The target was Methyltransferase type 12 from Methylorubrum populi.

Target sequence: MYYNTARDDCANLNMIVDEAIPDRRSLRMLEFASGYGRMTRFLAARDDRYKMTACDIHPQAVEFVSQKLKIPAFVSNSVPEKLDISGRFDCVFTLSFFTHVPLSTWFRWLEKLWSLVDVGGLLIFTTHGHVTHQLREPNIPIVDGFGFRSGSEQHDLDQDEFGTTYSLPEFVVQQIRKLPNSRIQSFREGLWFGHQDAYCILKLPN

Starting binder, a nanobody numbered sequentially along its chain: DVQLVESGGGLVQPGGSLRLSCAASESIASVSLMAWYRQGPGEQRELVAVIVSNGITDYADSVKGRFTISRDNAKNMVYLLMSNLRPEDTAVYYCNRGSGSPWGQGTQVTVSS

Computed backbone of the complex, before any changes:
């Protein structure tokens, strides 16, 4: 079951990318918040489809991906503006990252990840939308499309202010409209794990 | 599962107008985002317009200024008013909330002189 789930996640990503930019090969893909490479290893094995780079906050996870999986990997940062990744990507993808981000840094993370996308490229991310909210925590208050619960979930001892985040489409679309040269390429409610929403944002030329 | 039925397509001359309708089988009042997509001959399906429950809309550049998305939650309807139609707008148009439900049959729009 676990390996089957990773393949389903990769199939979701491939479908979104194929819908948006079907004719391109060797896409420079950044997987942000990649953990120990659950999806990364399968994405990297797909012929010449992606040139993978991984990024995660935990140095041990980055070491595993770089040394055991032989995939370029970098340690991220808890502060968006301090994220030090050189270059631009054809795709930036993050699964279940914005499901933990507090309001104070939510747009700052979106903006930072957007800055890493090259013209003609994609930013793909997932959120806890209406489906997740109703399924898991319907009693968490939503104000202007946003809800947050400080988590006791496992995370390192850094001063991360991560928790459990609900970002409904009305909130997310407002944030996307602040991004320069952005277009919503696709939206799928409840696509990931049967409950998380998926957004694909295309970067247009000036 | 919410079922969505598209209608209102047809044959129209360039410069003409059509209003597409999307009838939902259940209440859409709680559905935060509704969207129209289209798929032209031999092309990938693309997002055309979105409307969020708070009234915010967004459009593909190719239709901006010509198409207007709206919703009527009381009637469980979503609309796409298309004006100044061009041959490249020829496509099957689909309404969706992106839930993973199968795409419907769609409604054909053909712009031909």
């Amino acid at each position: 079951m676990y390996y089957n789930t990773a393949r389903d996640d990769c199939a979701n990503l491939n479908m979104i990318v194929d819908e948006a930019i079907p004719d391109r090969r060797s896409l420079r893909m950044l997987e942000f918040a990649s953990g120990y490479g659950r999806m990364t290893r399968f994405l990297a094995a797909r012929d010449d489809r992606y040139k993978m780079t991984a990024c995660d906050i935990h140095p041990q996870a980055v070491e595993f991906v770089s040394q055991k999986l032989k995939i370029p990997a970098f340690v991220s940062n808890s502060v968006p503006e301090k994220l030090d990744i050189s270059g631009r990507f054809d795709c930036v993808f993050t699964l279940s990252f914005f499901t933990h981000v507090p309001l104070s840094t939510w747009f700052r993370w979106l903006e930072k990840l957007w800055s890493l996308v090259d013209v003609g490229g994609l930013l793909i991310f997932t959120t806890h939308g209406h489906v997740t909210h109703q399924l898991r925590e319907p009693n968490i208050p939503i104000v202007d499309g946003f809800g947050f619960r400080s988590g006791s979930e496992q995370h390192d001892l850094d001063q991360d202010e991560f928790g459990t985040t609900y970002s409904l489409p009305e909130f997310v679309v407002q944030q996307i409209r602040k991004l320069p040269n952005s277009r919503i390429q696709s939206f799928r409610e409840g696509l990931w794990f049967g409950h998380q929403d998926a957004y694909c944002i295309l970067k247009l030329p000036n | 599962d919410v079922q969505l039925v598209e209608s209102g397509g047809g044959l129209v001359q360039p410069g003409g107008s059509l209003r597409l309708s999307c009838a939902a089988s259940e209440s859409i009042a709680s559905v935060s985002l509704m969207a129209w997509y289209r798929q032209g001959p031999g092309e990938q399906r693309e997002l055309v317009a979105v409307i969020v429950s708070n009234g915010i809309t967004d459009y593909a550049d190719s239709v901006k200024g010509r198409f207007t998305i709206s919703r009527d939650n009381a009637k469980n309807m979503v609309y796409l008013l298309m004006s100044n139609l061009r041959p490249e707008d020829t496509a099957v148009y689909y309404c969706n909330r992106g839930s993973g439900s199968p795409w419907g049959q769609g409604t054909q729009v053909t712009v031909s002189s």

All structures and binding outcomes described here were predicted by computation, and none was measured.

The first design made the substitution S99R in the binder's CDR3, where serine only grazed target E189. Checked in silico, it looked like a wash. The arginine formed a salt bridge with E189, but binder T57 lost its backbone hydrogen bond to target R177, so gain and loss may have cancelled. The starting binder remained the parent sequence.

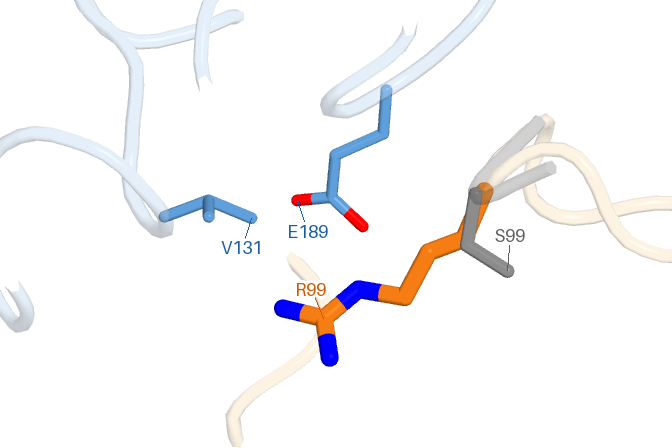
S99R is shown near target V131 and E189, with the old side chain in gray, the new one in orange and target residues in blue. Only one of the repeated predictions is pictured each time, with dashes for its possible hydrogen bonds; the text counts only contacts that most of the models share.

Next came G98Q, at a CDR3 glycine whose backbone hydrogen-bonded to the backbone of target E189. This variant was predicted to lose affinity and was dropped. It could not be placed reliably on the target. Backbone pairing needs a close approach, which a side chain here may have obstructed.

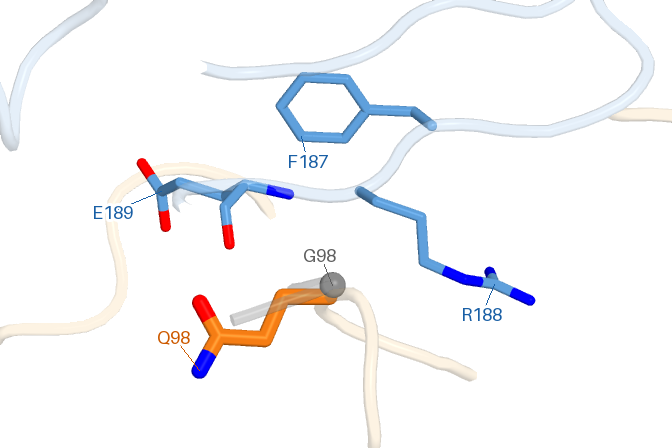
G98Q is shown with target F187, R188 and E189.

G98R replaced the same backbone-pairing glycine with a long, positively charged residue. Against the target, it performed worse than the parent sequence in the calculation, and no dependable binding mode emerged. The nearby negative charge of target E189 apparently could not compensate for losing glycine.

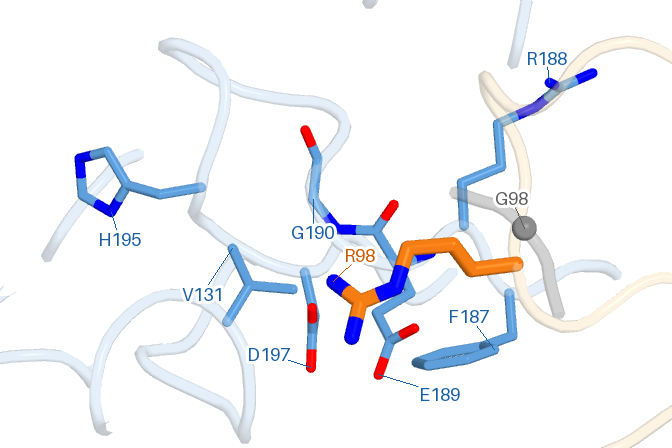
G98R is overlaid on the parent's pose, near target F187, R188, E189 and G190.

R97H changed the adjacent CDR3 arginine, which formed a salt bridge with target E189. The modelled complex was likely looser than with the parent sequence, and its geometry was uncertain. Histidine is shorter and mostly uncharged at neutral pH, so it probably could not sustain the ion pair.

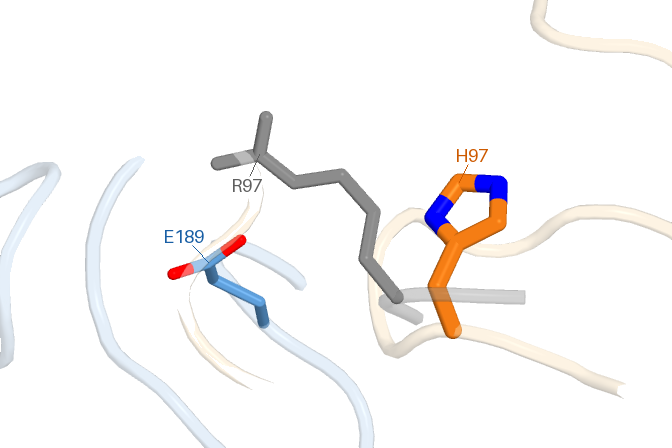
R97H is shown with target E189.

G98P put proline in place of the glycine that paired with the backbone of target E189. The computed result was weaker binding, without a well-defined arrangement of the complex. Proline restricts the backbone and lacks an amide hydrogen, and either property could have disturbed the pairing.

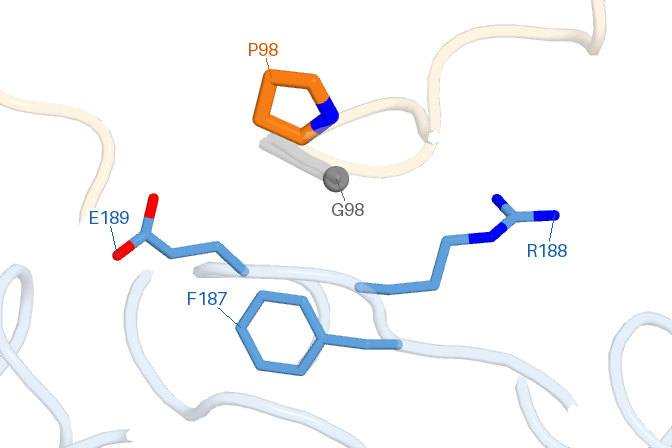
G98P is shown beside target F187, R188 and E189.

In CDR1, L33N replaced a leucine that rested against target P169 and F187. With this substitution, the complex was expected to be less stable. The model offered no trustworthy placement, but a polar amide was plausibly a poor partner for these nonpolar rings. Leucine was retained.

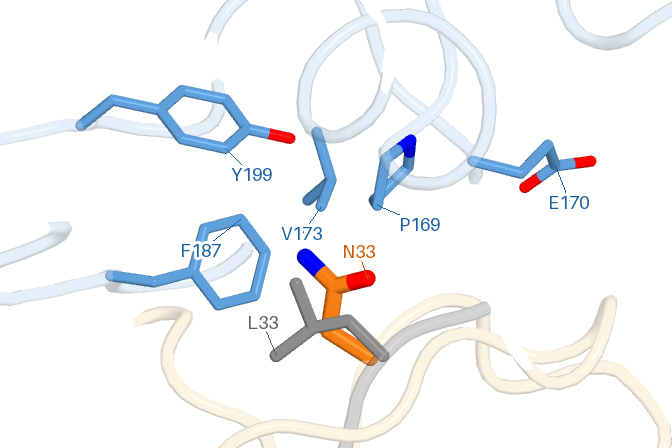
L33N is superimposed on the parent's pose, near target P169, V173 and F187.

S32H altered a CDR1 serine that lay against target H130 and P169 and hydrogen-bonded to target E170. In silico, this looked like a downgrade, and the binder's position became uncertain. An imidazole ring may have been too large for a site that accommodated a small hydroxyl.

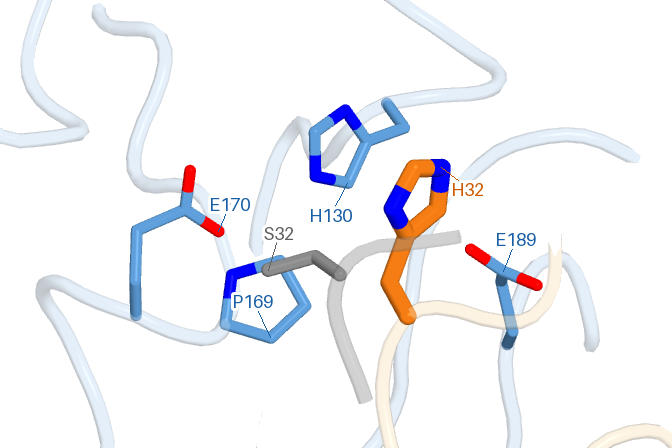
S32H is shown among target H130, P169, E170 and E189.

G98L tested a hydrophobic side chain at the glycine bonded to the backbone of target E189. The variant was predicted to lose affinity, again with no reliable structure. Polar, charged, cyclic and aliphatic replacements had all fared poorly, suggesting that the position depended on glycine's small size or backbone freedom.

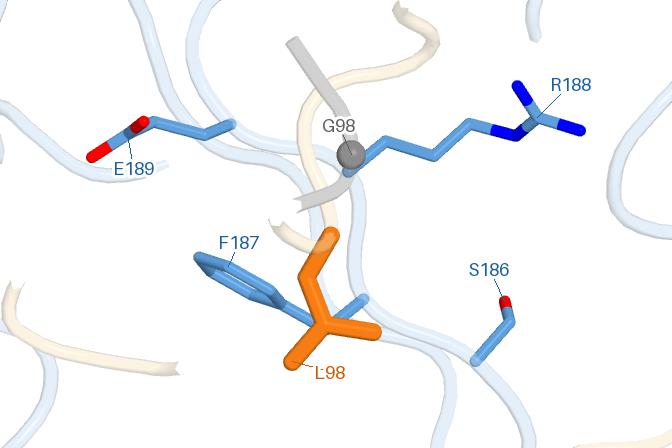
G98L is laid onto the parent's pose, alongside target S186, F187, R188 and E189.

In CDR2, I56E replaced an isoleucine that contacted target Q174 and R177. The variant was computed to perform worse than the parent sequence, which stayed unchanged. No convincing complex was found. Although glutamate could in principle pair with R177, it probably sacrificed nonpolar packing and may have been repelled by target E170.

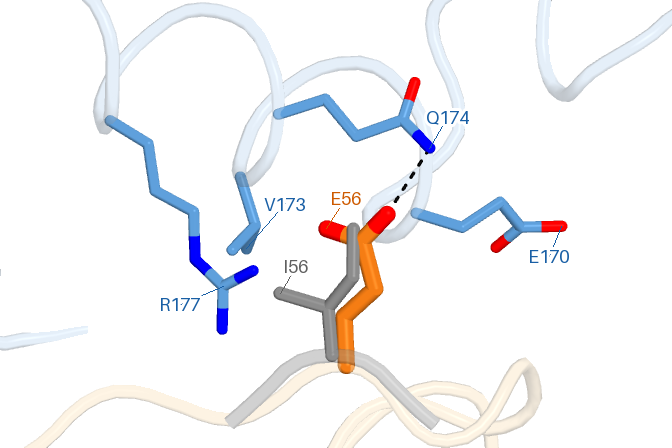
I56E is shown with target E170, V173, Q174 and R177.

D58Y changed a CDR2 aspartate that made only glancing contact with target I184. The predicted complex was likely tighter than with the parent sequence. Tyrosine packed against target R177, R183 and I184 and hydrogen-bonded to the backbone of target S182 and I184, although binder I56 lost its contact with R177. The ring probably filled underused space while its hydroxyl anchored it to the target's strand. This design became the parent sequence.

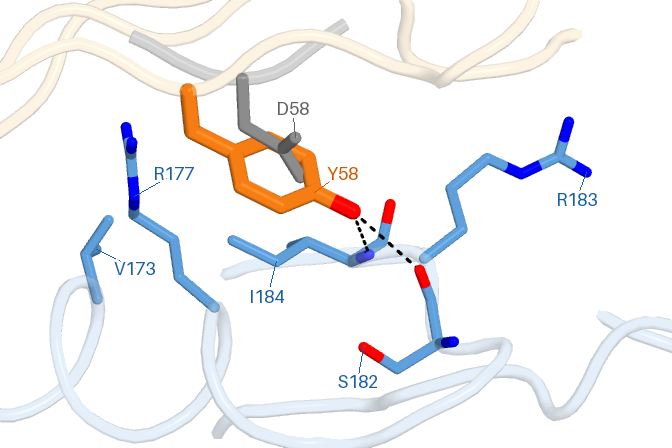
D58Y is shown among target V173, R177, S182, R183 and I184.

On that background, S53K lengthened a CDR2 residue that just brushed target H130. The calculation indicated tighter binding. Lysine lay against H130, so its longer reach may have supplied packing that serine could not. The substitution was carried forward alongside D58Y.

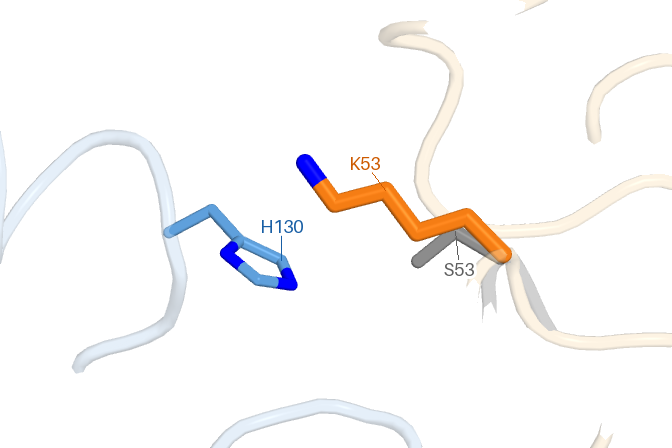
S53K is shown beside target H130.

N54Q added a methylene group to a CDR2 asparagine that sat against target E170. With this change, the complex was expected to be far less stable. Glutamine still contacted E170, so the contacts did not explain the size of the loss. Asparagine was kept.

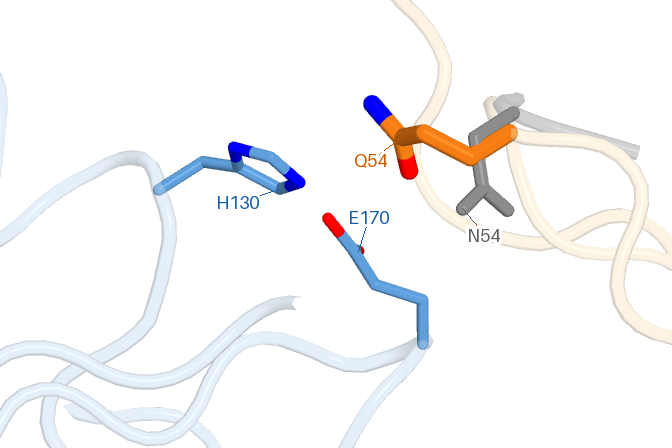
N54Q is shown with target H130 and E170.

S99L revisited the CDR3 serine, which in the current parent sequence lightly touched target F187, R188 and E189. Checked in silico, it looked like a major downgrade, and the binder had no dependable placement. Arginine had been tolerated here in the starting binder, so size alone was an unlikely cause. A branched, nonpolar side chain may have suited these partly charged surroundings poorly.

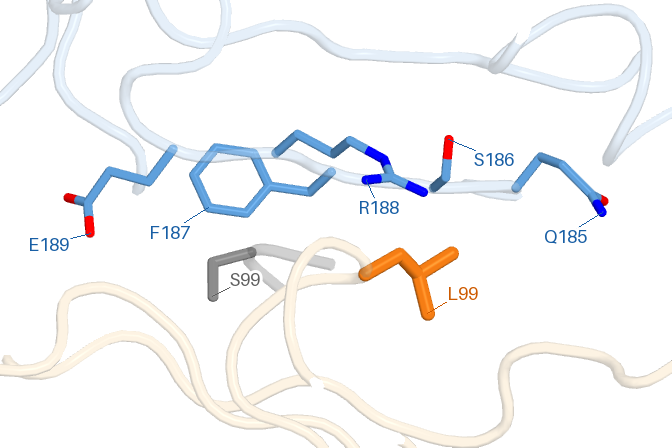
S99L is overlaid on the parent's pose, along target Q185 to E189.

T57S removed a methyl group from the CDR2 threonine whose backbone hydrogen-bonded to target R177. This variant was predicted to lose a great deal of affinity and was discarded. The hydrogen bond survived, leaving no explanation in the contacts. Threonine's branching might have helped hold the local backbone in shape.

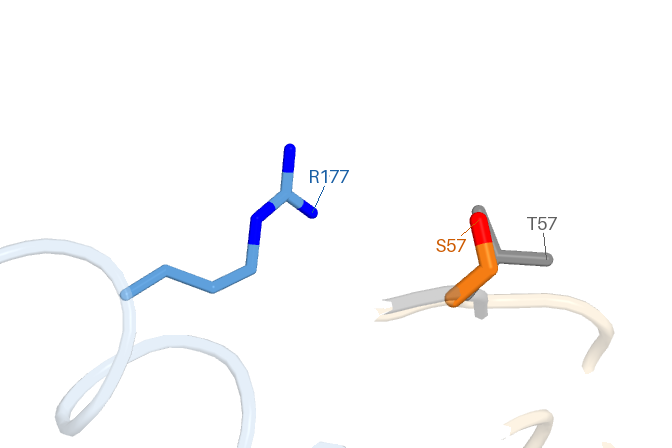
T57S is shown with target R177.

L33F enlarged the CDR1 leucine, which now packed against target F187. In the prediction, the variant performed better than the parent sequence. Phenylalanine kept the F187 contact, and binder R97 regained its salt bridge with target E189, which had lapsed in the parent. Together with L33N, this suggested a preference for nonpolar side chains, with an aromatic ring perhaps seating the binder better. The design became the new parent sequence.

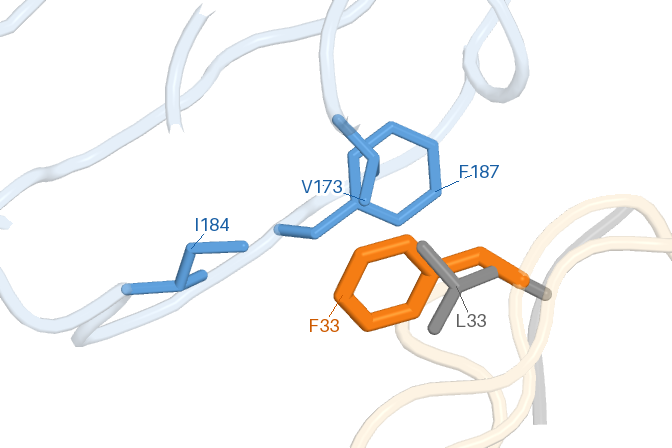
L33F is shown with target V173, I184 and F187.

Y58D restored the original aspartate in CDR2, removing a tyrosine that contacted target V173, R177 and I184 and hydrogen-bonded to the backbone of target S182 and I184. The modelled complex was likely looser than with the parent sequence. Aspartate retained only the R177 contact, supporting the inference that tyrosine's packing and hydrogen bonding still mattered alongside K53 and F33. The reversal was not adopted.

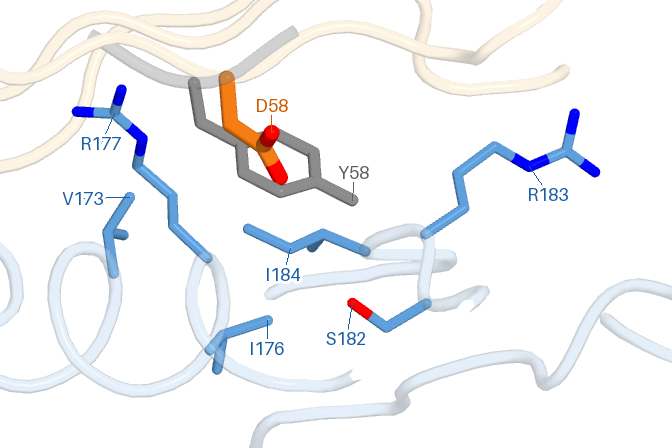
Y58D is shown among target V173, I176, R177, S182, R183 and I184.

The best design overall combined L33F, S53K and D58Y. It had a confidently modelled interface and was predicted to bind far better than the starting nanobody.

Final sequence: DVQLVESGGGLVQPGGSLRLSCAASESIASVSFMAWYRQGPGEQRELVAVIVKNGITYYADSVKGRFTISRDNAKNMVYLLMSNLRPEDTAVYYCNRGSGSPWGQGTQVTVSS

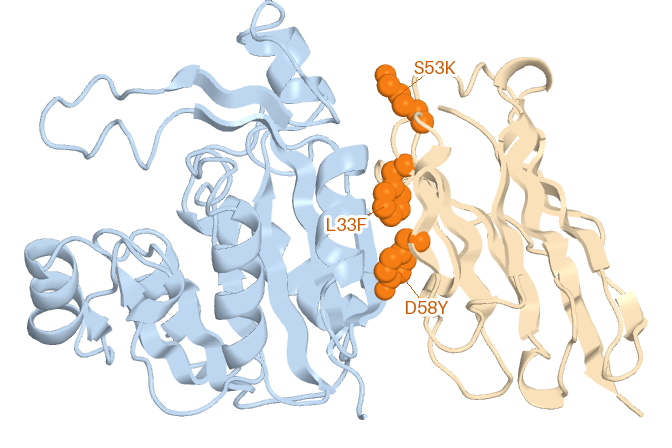
The whole final complex is shown with the target in pale blue, the binder in pale orange and the side chains that differ from the start as orange spheres.

For this target, the predictions favored aromatic residues at two binder positions: F33 against target F187, and Y58 against target V173, R177 and I184, with hydrogen bonds to the strand backbone. They also favored a long, positively charged R97 to pair with target E189, a small polar S32, which hydrogen-bonded to E189 in the final model, and glycine at 98. In CDR2 they preferred a nonpolar I56 against target Q174, N54 beside target E170, and T57 with its backbone bonded to target R177. Lysine was favored at binder position 53, although its contact with target H130 did not persist in the final model. Binder V52 and the framework residues Q44, E46, L47 and A60 completed the interface, with E46 forming a salt bridge to target R183, but none of these was varied.

On the binder, the predictions argued against replacing G98, putting histidine at 32 or 97, introducing a polar amide at 33, placing acidic residues at 56 or 58, and using leucine at 99. They also warned against N54Q and T57S, conservative substitutions that preserved the local contacts yet caused large computed losses in binding.